Biochemist: The target is a bacterial Imm33 domain-containing immunity protein: MINNSDFGGFIVSNNILEGKPIRYTFRDQSSIPQLNGWNLLSIEDDEEYLSDAANFKILGADSIYEIAPVMLEIFEAPYGTDLCWLYEEGVHVGFYDLIEERETTIEEILSSAK

The starting nanobody, numbered sequentially along its chain, is: EVQLVESGGGLVQPGGSLRLSCAASGFTFGNYFMSWVRQAPGKGLEWVAVISYSGSKIDYVDSVKGRFTISRDNAKKSLYLQMNSLRAEDTAVYYCARTRFALQPLLVEGLNVRGQGTLVTVSS

Computed backbone of the complex, before any changes:
Amino acid sequence: MINNSDFGGFIVSNNILEGKPIRYTFRDQSSIPQLNGWNLLSIEDDEEYLSDAANFKILGADSIYEIAPVMLEIFEAPYGTDLCWLYEEGVHVGFYDLIEERETTIEEILSSAK
Amino acid sequence: EVQLVESGGGLVQPGGSLRLSCAASGFTFGNYFMSWVRQAPGKGLEWVAVISYSGSKIDYVDSVKGRFTISRDNAKKSLYLQMNSLRAEDTAVYYCARTRFALQPLLVEGLNVRGQGTLVTVSS
């Protein structure tokens, strides 16, 4: 198991930890040094769920590697990155860029100026 | 470009009222939770209130409960804070901020998405 504190903390919906599908990932600026800015939400996260801060946890990279290893591949994407997860047959196959409103690749995500 | 512009601050006597506004542009306002945070002179940021994107869920820091009311108008892309029964300890620069979901107050206070702020001074 890889444990690397250099990545900082991700904010993750408890629904994802309970096995529900990831739908959204996005990177917010933060002045809190323990946070890397990445957030992961499930499609199951409705407004009431989203309104309760107890429904979210801060996870390190080792825990993220076990549930969403692709987040480590896109880790360096710029702040403001806003992505929807695309699935085929229950398997993650790609990302949709919610800012540019088009399907995108990991290479494009990492090279985006904004 | 994401912009948040606060207004409505001023000088008011203890017991008085003010209504703050936050005008939003450059993003889909109705997809975001909105918060008010404040910074008293010489102090750090303090979370004040949060409202969910439809307005159906609202929460406040204990010190302002019953005195402050947060509201939003998604058609006008505007956030409001009605402040009644103002006290000297409410003196601060007030900022609005956006998030995709509710965060613990400390995490909201660390967010970098806010405008220039509007000064509220409560003084006799």
């Amino acid at each position: 198991m890889i444990n690397n504190s250099d990545f900082g903390g991700f904010i993750v919906s408890n629904n994802i930890l309970e096995g529900k599908p990831i739908r959204y990932t996005f990177r917010d600026q933060s002045s809190i040094p323990q946070l890397n800015g990445w957030n992961l939400l499930s499609i199951e996260d409705d407004e009431e769920y989203l309104s309760d801060a107890a429904n979210f946890k801060i996870l390190g990279a080792d825990s993220i590697y076990e549930i969403a290893p692709v987040m480590l591949e896109i880790f360096e994407a710029p702040y403001g990155t806003d992505l929807c997860w695309l699935y085929e047959e229950g398997v993650h196959v790609g990302f949709y860029d919610l800012i540019e409103e088009r399907e995108t690749t990991i290479e494009e995500i990492l090279s985006s100026a904004k | 470009e994401v912009q948040l512009v606060e207004s409505g601050g001023g000088l008011v006597q203890p017991g008085g009222s003010l209504r703050l506004s936050c005008a939003a542009s450059g993003f889909t306002f109705g997809n975001y939770f909105m918060s008010w945070v404040r910074q008293a002179p010489g102090k750090g940021l303090e979370w004040v209130a949060v409202i969910s994107y439809s307005g159906s869920k609202i929460d406040y820091v204990d010190s302002v409960k019953g005195r402050f009311t947060i509201s939003r108008d998604n058609a006008k892309k505007s956030l409001y804070l009605q402040m009644n029964s103002l006290r000297a300890e409410d003196t601060a620069v007030y900022y609005c901020a956006r998030t995709r979901f509710a965060l613990q107050p400390l995490l909201v206070e660390g967010l970098n998405v806010r405008g220039q702020g509007t000064l509220v001074t409560v003084s006799s």

Structural biologist: Every structure and effect on binding here is a computational judgment of a predicted interface, not a measurement.

Biochemist: The first mutant is Y53F+F101L. In CDR2, Tyr53 contacts target Glu47, while in CDR3, Phe101 sits among target Ile11, Phe26, Asn39, Leu41, Leu50 and Phe56. What happens?

Structural biologist: It ranks lower than the start, which remains the reference, our best design so far. No reliable pose emerges. Leucine may underfill that largely hydrophobic pocket, but the two effects can't be separated.

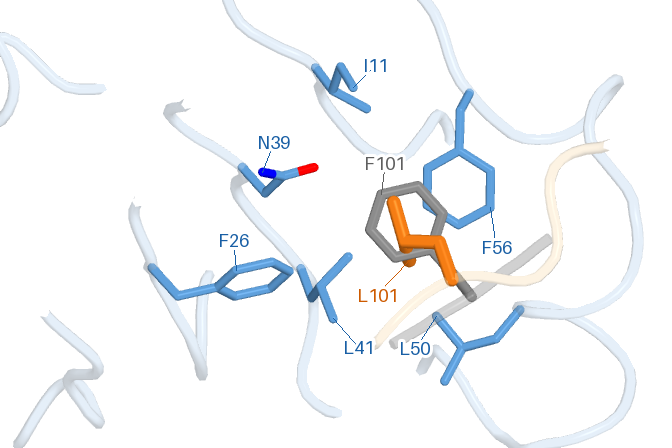
F101L, old side chain gray and new orange, with target Ile11, Phe26, Asn39, Leu41, Leu50 and Phe56 in blue. Only one of the repeated predictions is pictured each time, with dashes for its possible hydrogen bonds; some don't hold up in repeat predictions, and the text doesn't count them.

Biochemist: What about K57N? This CDR2 lysine lies against target Glu48 and Ser51.

Structural biologist: Predicted affinity rises, making this the reference. Asn57 keeps only the Ser51 contact. A shorter side chain may cost less to immobilize, though the contacts don't explain the gain.

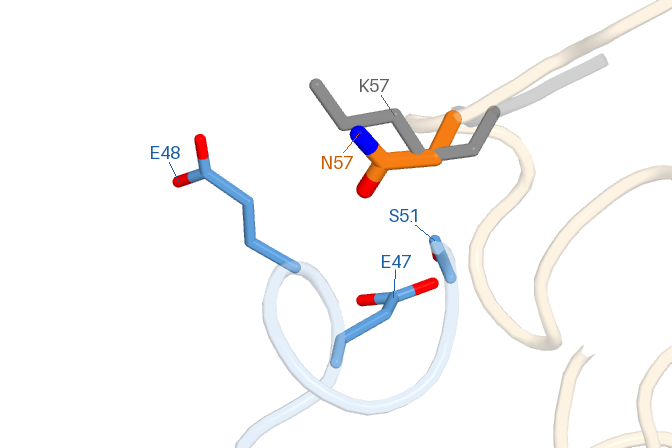
K57N beside target Glu47, Glu48 and Ser51.

Biochemist: In CDR1, Phe33 rests on target Leu50 and Ser51. How does F33M fare?

Structural biologist: It underperforms in silico. Methionine reaches the same residues, and binder Ala102 adds a contact with target Asp52, but a flexible chain probably fits less snugly than the ring.

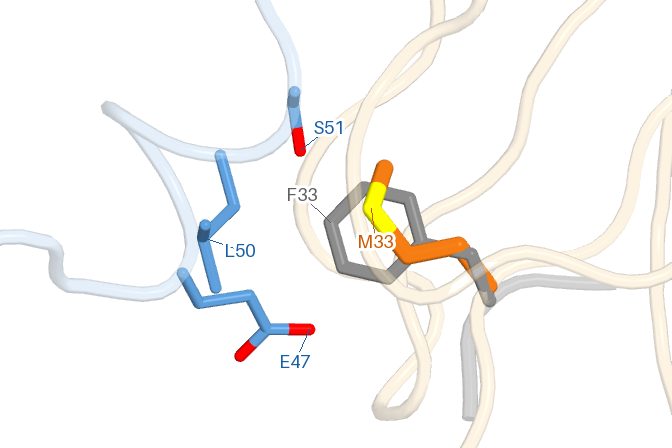
F33M with target Glu47, Leu50 and Ser51.

Biochemist: And F101N, replacing the ring in the target's hydrophobic pocket?

Structural biologist: That ranks lower. Asn101 retains only target Leu50 and Phe56, and among other shifts, binder Ser56 loses its hydrogen bond to target Glu47. A small polar amide seems a poor filler here.

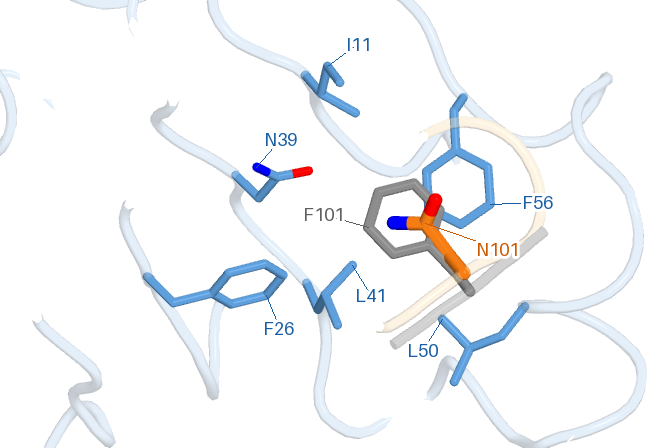
F101N among target Ile11, Phe26, Asn39, Leu41, Leu50 and Phe56.

Biochemist: P105V+E109D alters CDR3. Pro105 has no consistent partner, and Glu109 makes a backbone hydrogen bond with target Ser31. The result?

Structural biologist: The mutant ranks higher and becomes the reference. Val105 also lacks a steady partner, while Asp109 adds a side-chain hydrogen bond to Ser31. Binder Leu103 now meets target Ile11 and Ala53, and binder Gln104 leaves Ala53 to hydrogen-bond with target Asp28. The loop may settle better, through either replacement or both.

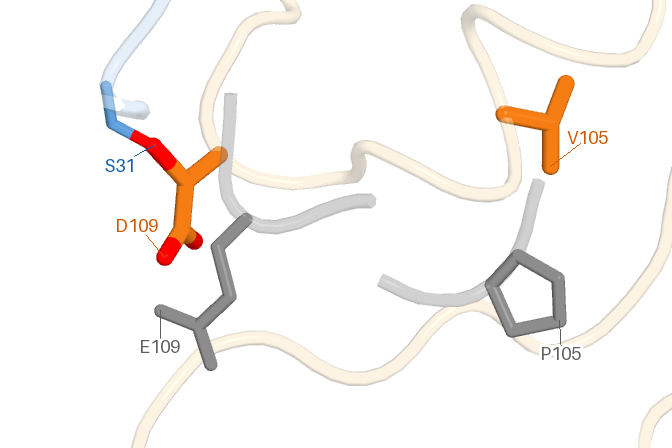
P105V+E109D with target Ser31.

Biochemist: What does F33N do where the ring covers target Leu50 and Ser51?

Structural biologist: Predicted affinity falls sharply, and the binder has no dependable placement. Asparagine is probably too small and polar to cover the leucine.

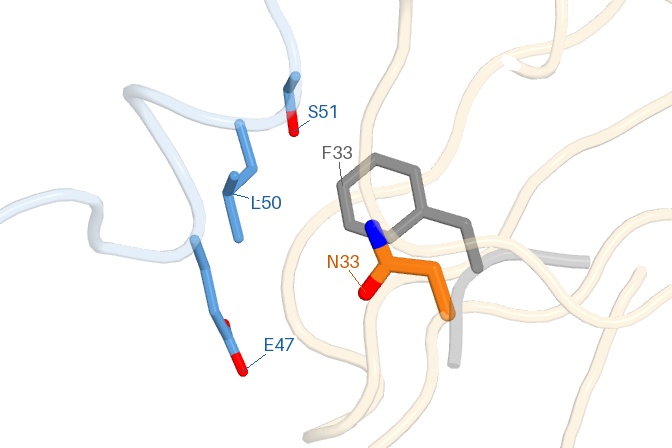
F33N near target Glu47, Leu50 and Ser51.

Biochemist: And F33W, over those same target residues?

Structural biologist: It ranks far lower, again without a trustworthy pose. The larger ring may not fit, suggesting that aromatic character alone is insufficient.

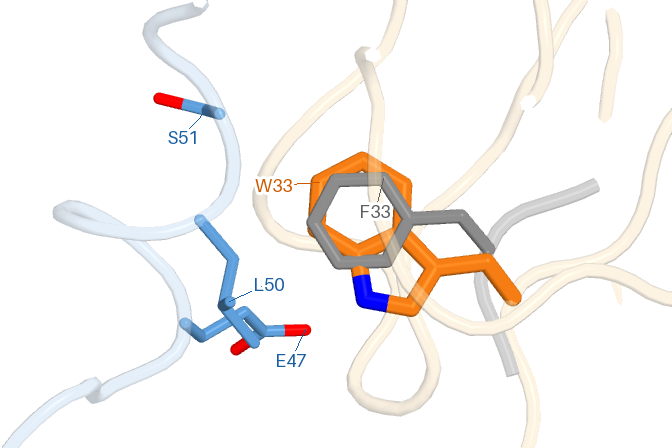
F33W near target Glu47, Leu50 and Ser51.

Biochemist: Arg100 in CDR3 leans on target Phe26 and forms a salt bridge with target Asp82. How about R100K?

Structural biologist: It underperforms badly in silico. Lysine keeps both interactions, so the contacts don't explain it. Arginine's flat guanidinium may suit the ring and carboxylate better.

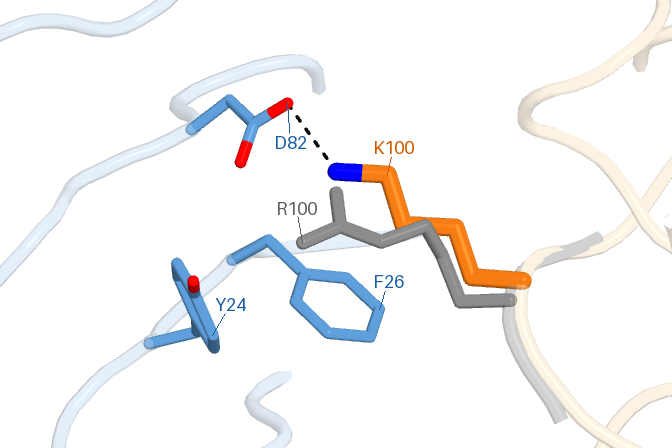
R100K with target Tyr24, Phe26 and Asp82.

Biochemist: What if R100Y puts a ring against target Phe26 and Asp82?

Structural biologist: Predicted affinity drops steeply. Tyrosine touches both and hydrogen-bonds to Asp82, which also gains a salt bridge from binder Arg98. Apparently none of this substitutes for Arg100.

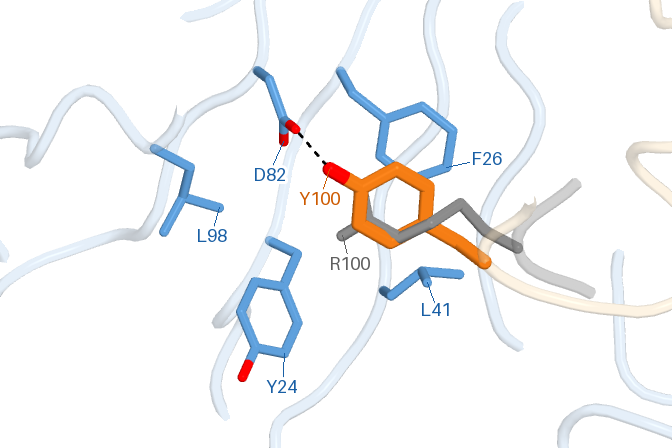
R100Y with target Tyr24, Phe26, Leu41, Asp82 and Leu98.

Biochemist: And R100S, facing the same target pair?

Structural biologist: It ranks far lower. Serine still touches Phe26, but the salt bridge disappears. Together, these replacements suggest that arginine's shape and charge both matter.

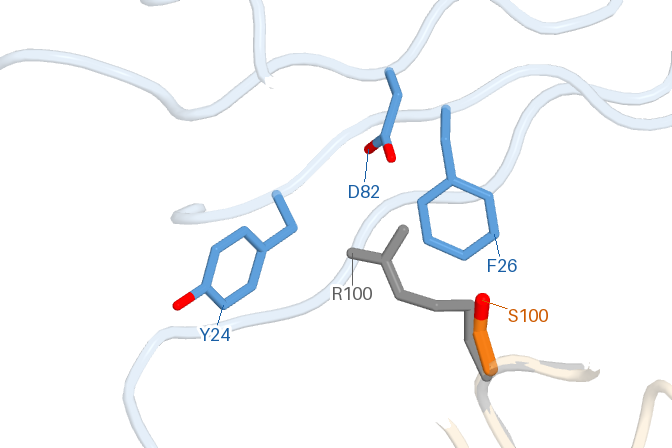
R100S with target Tyr24, Phe26 and Asp82.

Biochemist: Next is Y53S+G110A. Tyr53 lies against target Glu47 with a backbone hydrogen bond, and CDR3's Gly110 grazes target Asp28, Gln29 and Ser31.

Structural biologist: The pair falls far below the reference. Ser53 keeps the backbone bond but loses the packing, while Ala110 skims target Gln29, Ser30 and Ile32. Either the missing ring or reduced loop flexibility could be responsible.

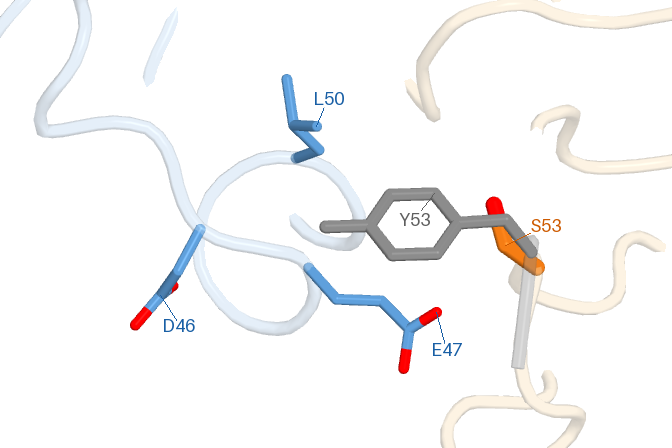
Y53S beside target Asp46, Glu47 and Leu50.

Biochemist: Ser52 in CDR2 nestles against target Glu47 and hydrogen-bonds to it. What follows from S52H?

Structural biologist: A large fall in predicted affinity, with no reliable pose. Histidine probably crowds a spot suited to a small hydroxyl.

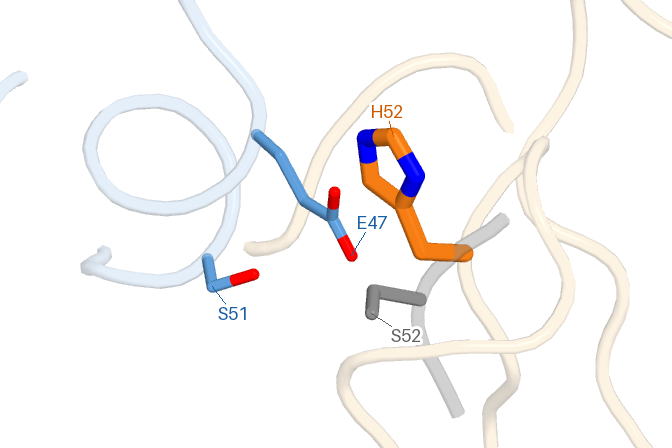
S52H beside target Glu47 and Ser51.

Biochemist: How about Y53R+Q104L, replacing the binder's partners for target Glu47 and Asp28?

Structural biologist: It underperforms heavily in silico, and its placement is uncertain. Leucine's side chain cannot hydrogen-bond to Asp28, though losing the Tyr53 ring may also contribute.

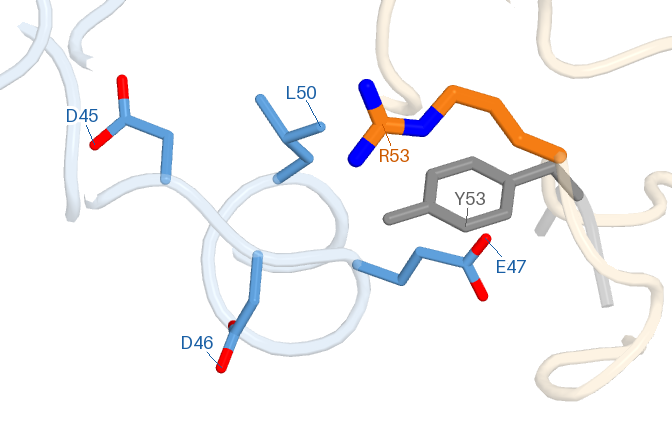
Y53R with target Asp45, Asp46, Glu47 and Leu50.

Biochemist: In CDR3, Asp109 hydrogen-bonds to target Ser31, and Asn112 touches target Gln29. What does D109N+N112P do?

Structural biologist: It ranks lower. Asn109 keeps the backbone bond but loses the side-chain one, and Pro112 makes no lasting contact. Either loss might account for it.

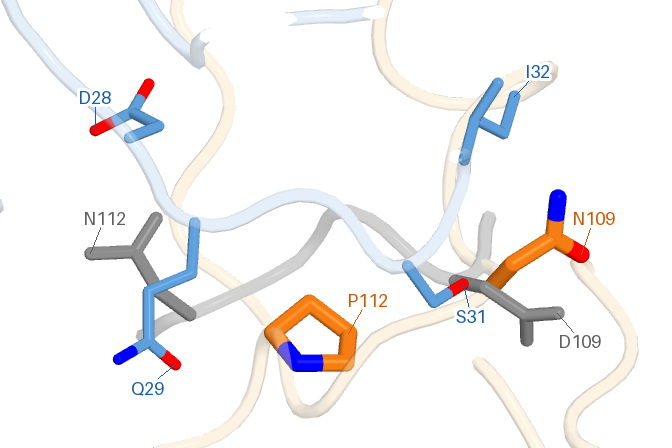
D109N+N112P with target Asp28, Gln29, Ser31 and Ile32.

Biochemist: And Q104E, at the glutamine that hydrogen-bonds to target Asp28?

Structural biologist: Predicted affinity falls a long way. Glu104 puts a negative charge beside Asp28. Since the shape hardly changes, repulsion and the lost hydrogen-bond donor are the likely causes.

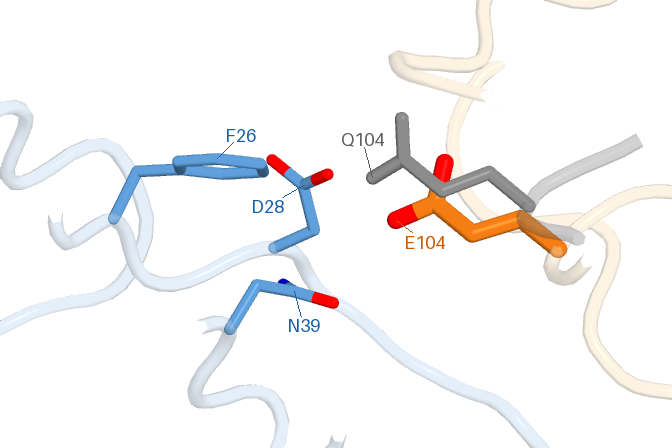
Q104E near target Phe26, Asp28 and Asn39.

Biochemist: Consider Y53W+A102K. Tyr53 contacts target Glu47, while CDR3's Ala102 touches target Ser51 and bonds backbone to backbone with target Leu50.

Structural biologist: This mutant strongly outperforms the reference in silico and takes its place. Trp53 keeps its backbone bond and spreads across target Asp46, Glu47 and Leu50. Lys102 preserves alanine's contacts, and binder Gly110 gains a backbone hydrogen bond with target Gln29. The broader ring may bury more surface, and lysine may complement this acidic target, but neither is tested alone.

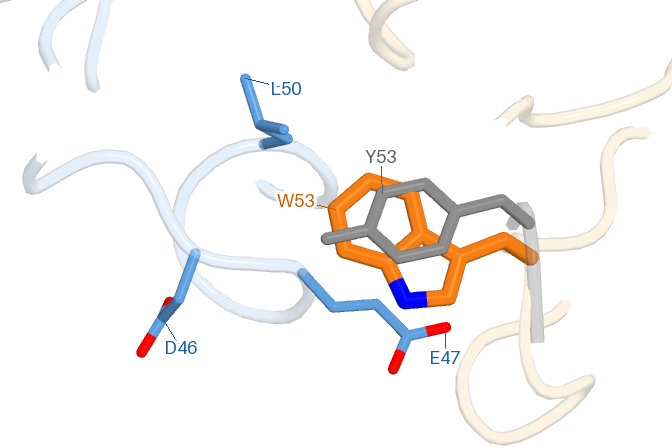
Y53W beside target Asp46, Glu47 and Leu50.

Biochemist: What about K102M+Q104E, with Lys102 at target Leu50 and Ser51, and Gln104 bonded to target Asp28?

Structural biologist: It ranks far lower. Met102 holds the same contacts, but Glu104 presses against the like-charged Asp28, and binder Asp109 loses contacts with target Ser30, Ser31 and Ile32. Given its earlier result, Q104E is the likelier cause.

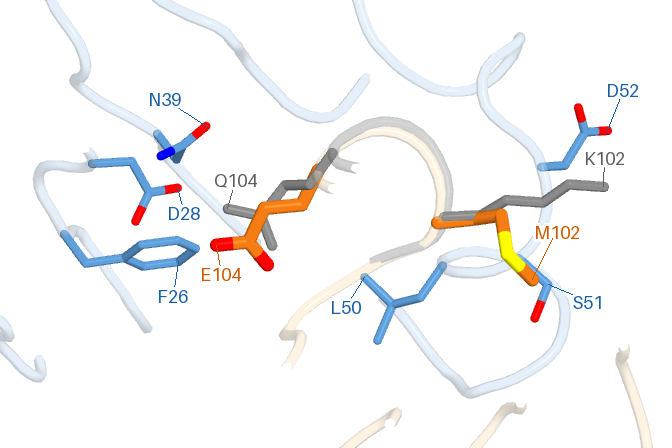
K102M+Q104E with target Phe26, Asp28, Asn39, Leu50, Ser51 and Asp52.

Biochemist: And W53R+K102A? Trp53 covers target Asp46, Glu47 and Leu50, and Lys102 meets target Leu50 and Ser51.

Structural biologist: Predicted affinity falls. Arg53 forms a salt bridge with Glu47 but gives up Asp46 and Leu50, while Ala102 keeps lysine's contacts. Broad packing may be worth more than that salt bridge, although removing lysine could matter too.

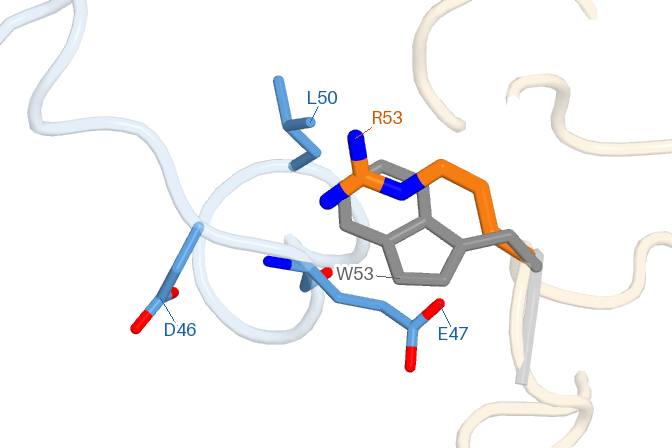
W53R beside target Asp46, Glu47 and Leu50.

Biochemist: Which design is best overall?

Structural biologist: The one carrying Y53W+K57N+A102K+P105V+E109D, which ranks far higher than the start and has a confidently predicted interface: EVQLVESGGGLVQPGGSLRLSCAASGFTFGNYFMSWVRQAPGKGLEWVAVISWSGSNIDYVDSVKGRFTISRDNAKKSLYLQMNSLRAEDTAVYYCARTRFKLQVLLVDGLNVRGQGTLVTVSS

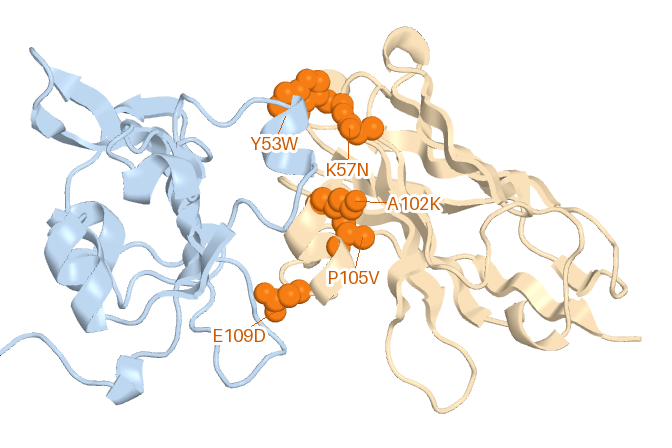
The final complex, target pale blue and binder pale orange, with side chains that differ from the start as orange spheres.

Biochemist: So what does this target want from a binder?

Structural biologist: The predictions favor Phe101 in the target's hydrophobic pocket, Phe33 over target Leu50 and Ser51, and Arg100 spanning target Phe26 and Asp82. Around target Glu47, the preferred design places the small hydroxyls of Ser52, Ser54 and Ser56 and the broad ring of Trp53. Binder Asn57 and Lys102 sit against target Ser51, neutral Gln104 bonds to target Asp28, and Asp109 engages target Ser30 and Ser31. The support for Trp53 with Lys102, and for Val105 with Asp109, comes only in pairs.

On the binder, the predictions argue against shrinking the ring at 101, exchanging Phe33 for something slimmer or larger, replacing Arg100 even with lysine, adding bulk at 52, or placing a negative charge at 104.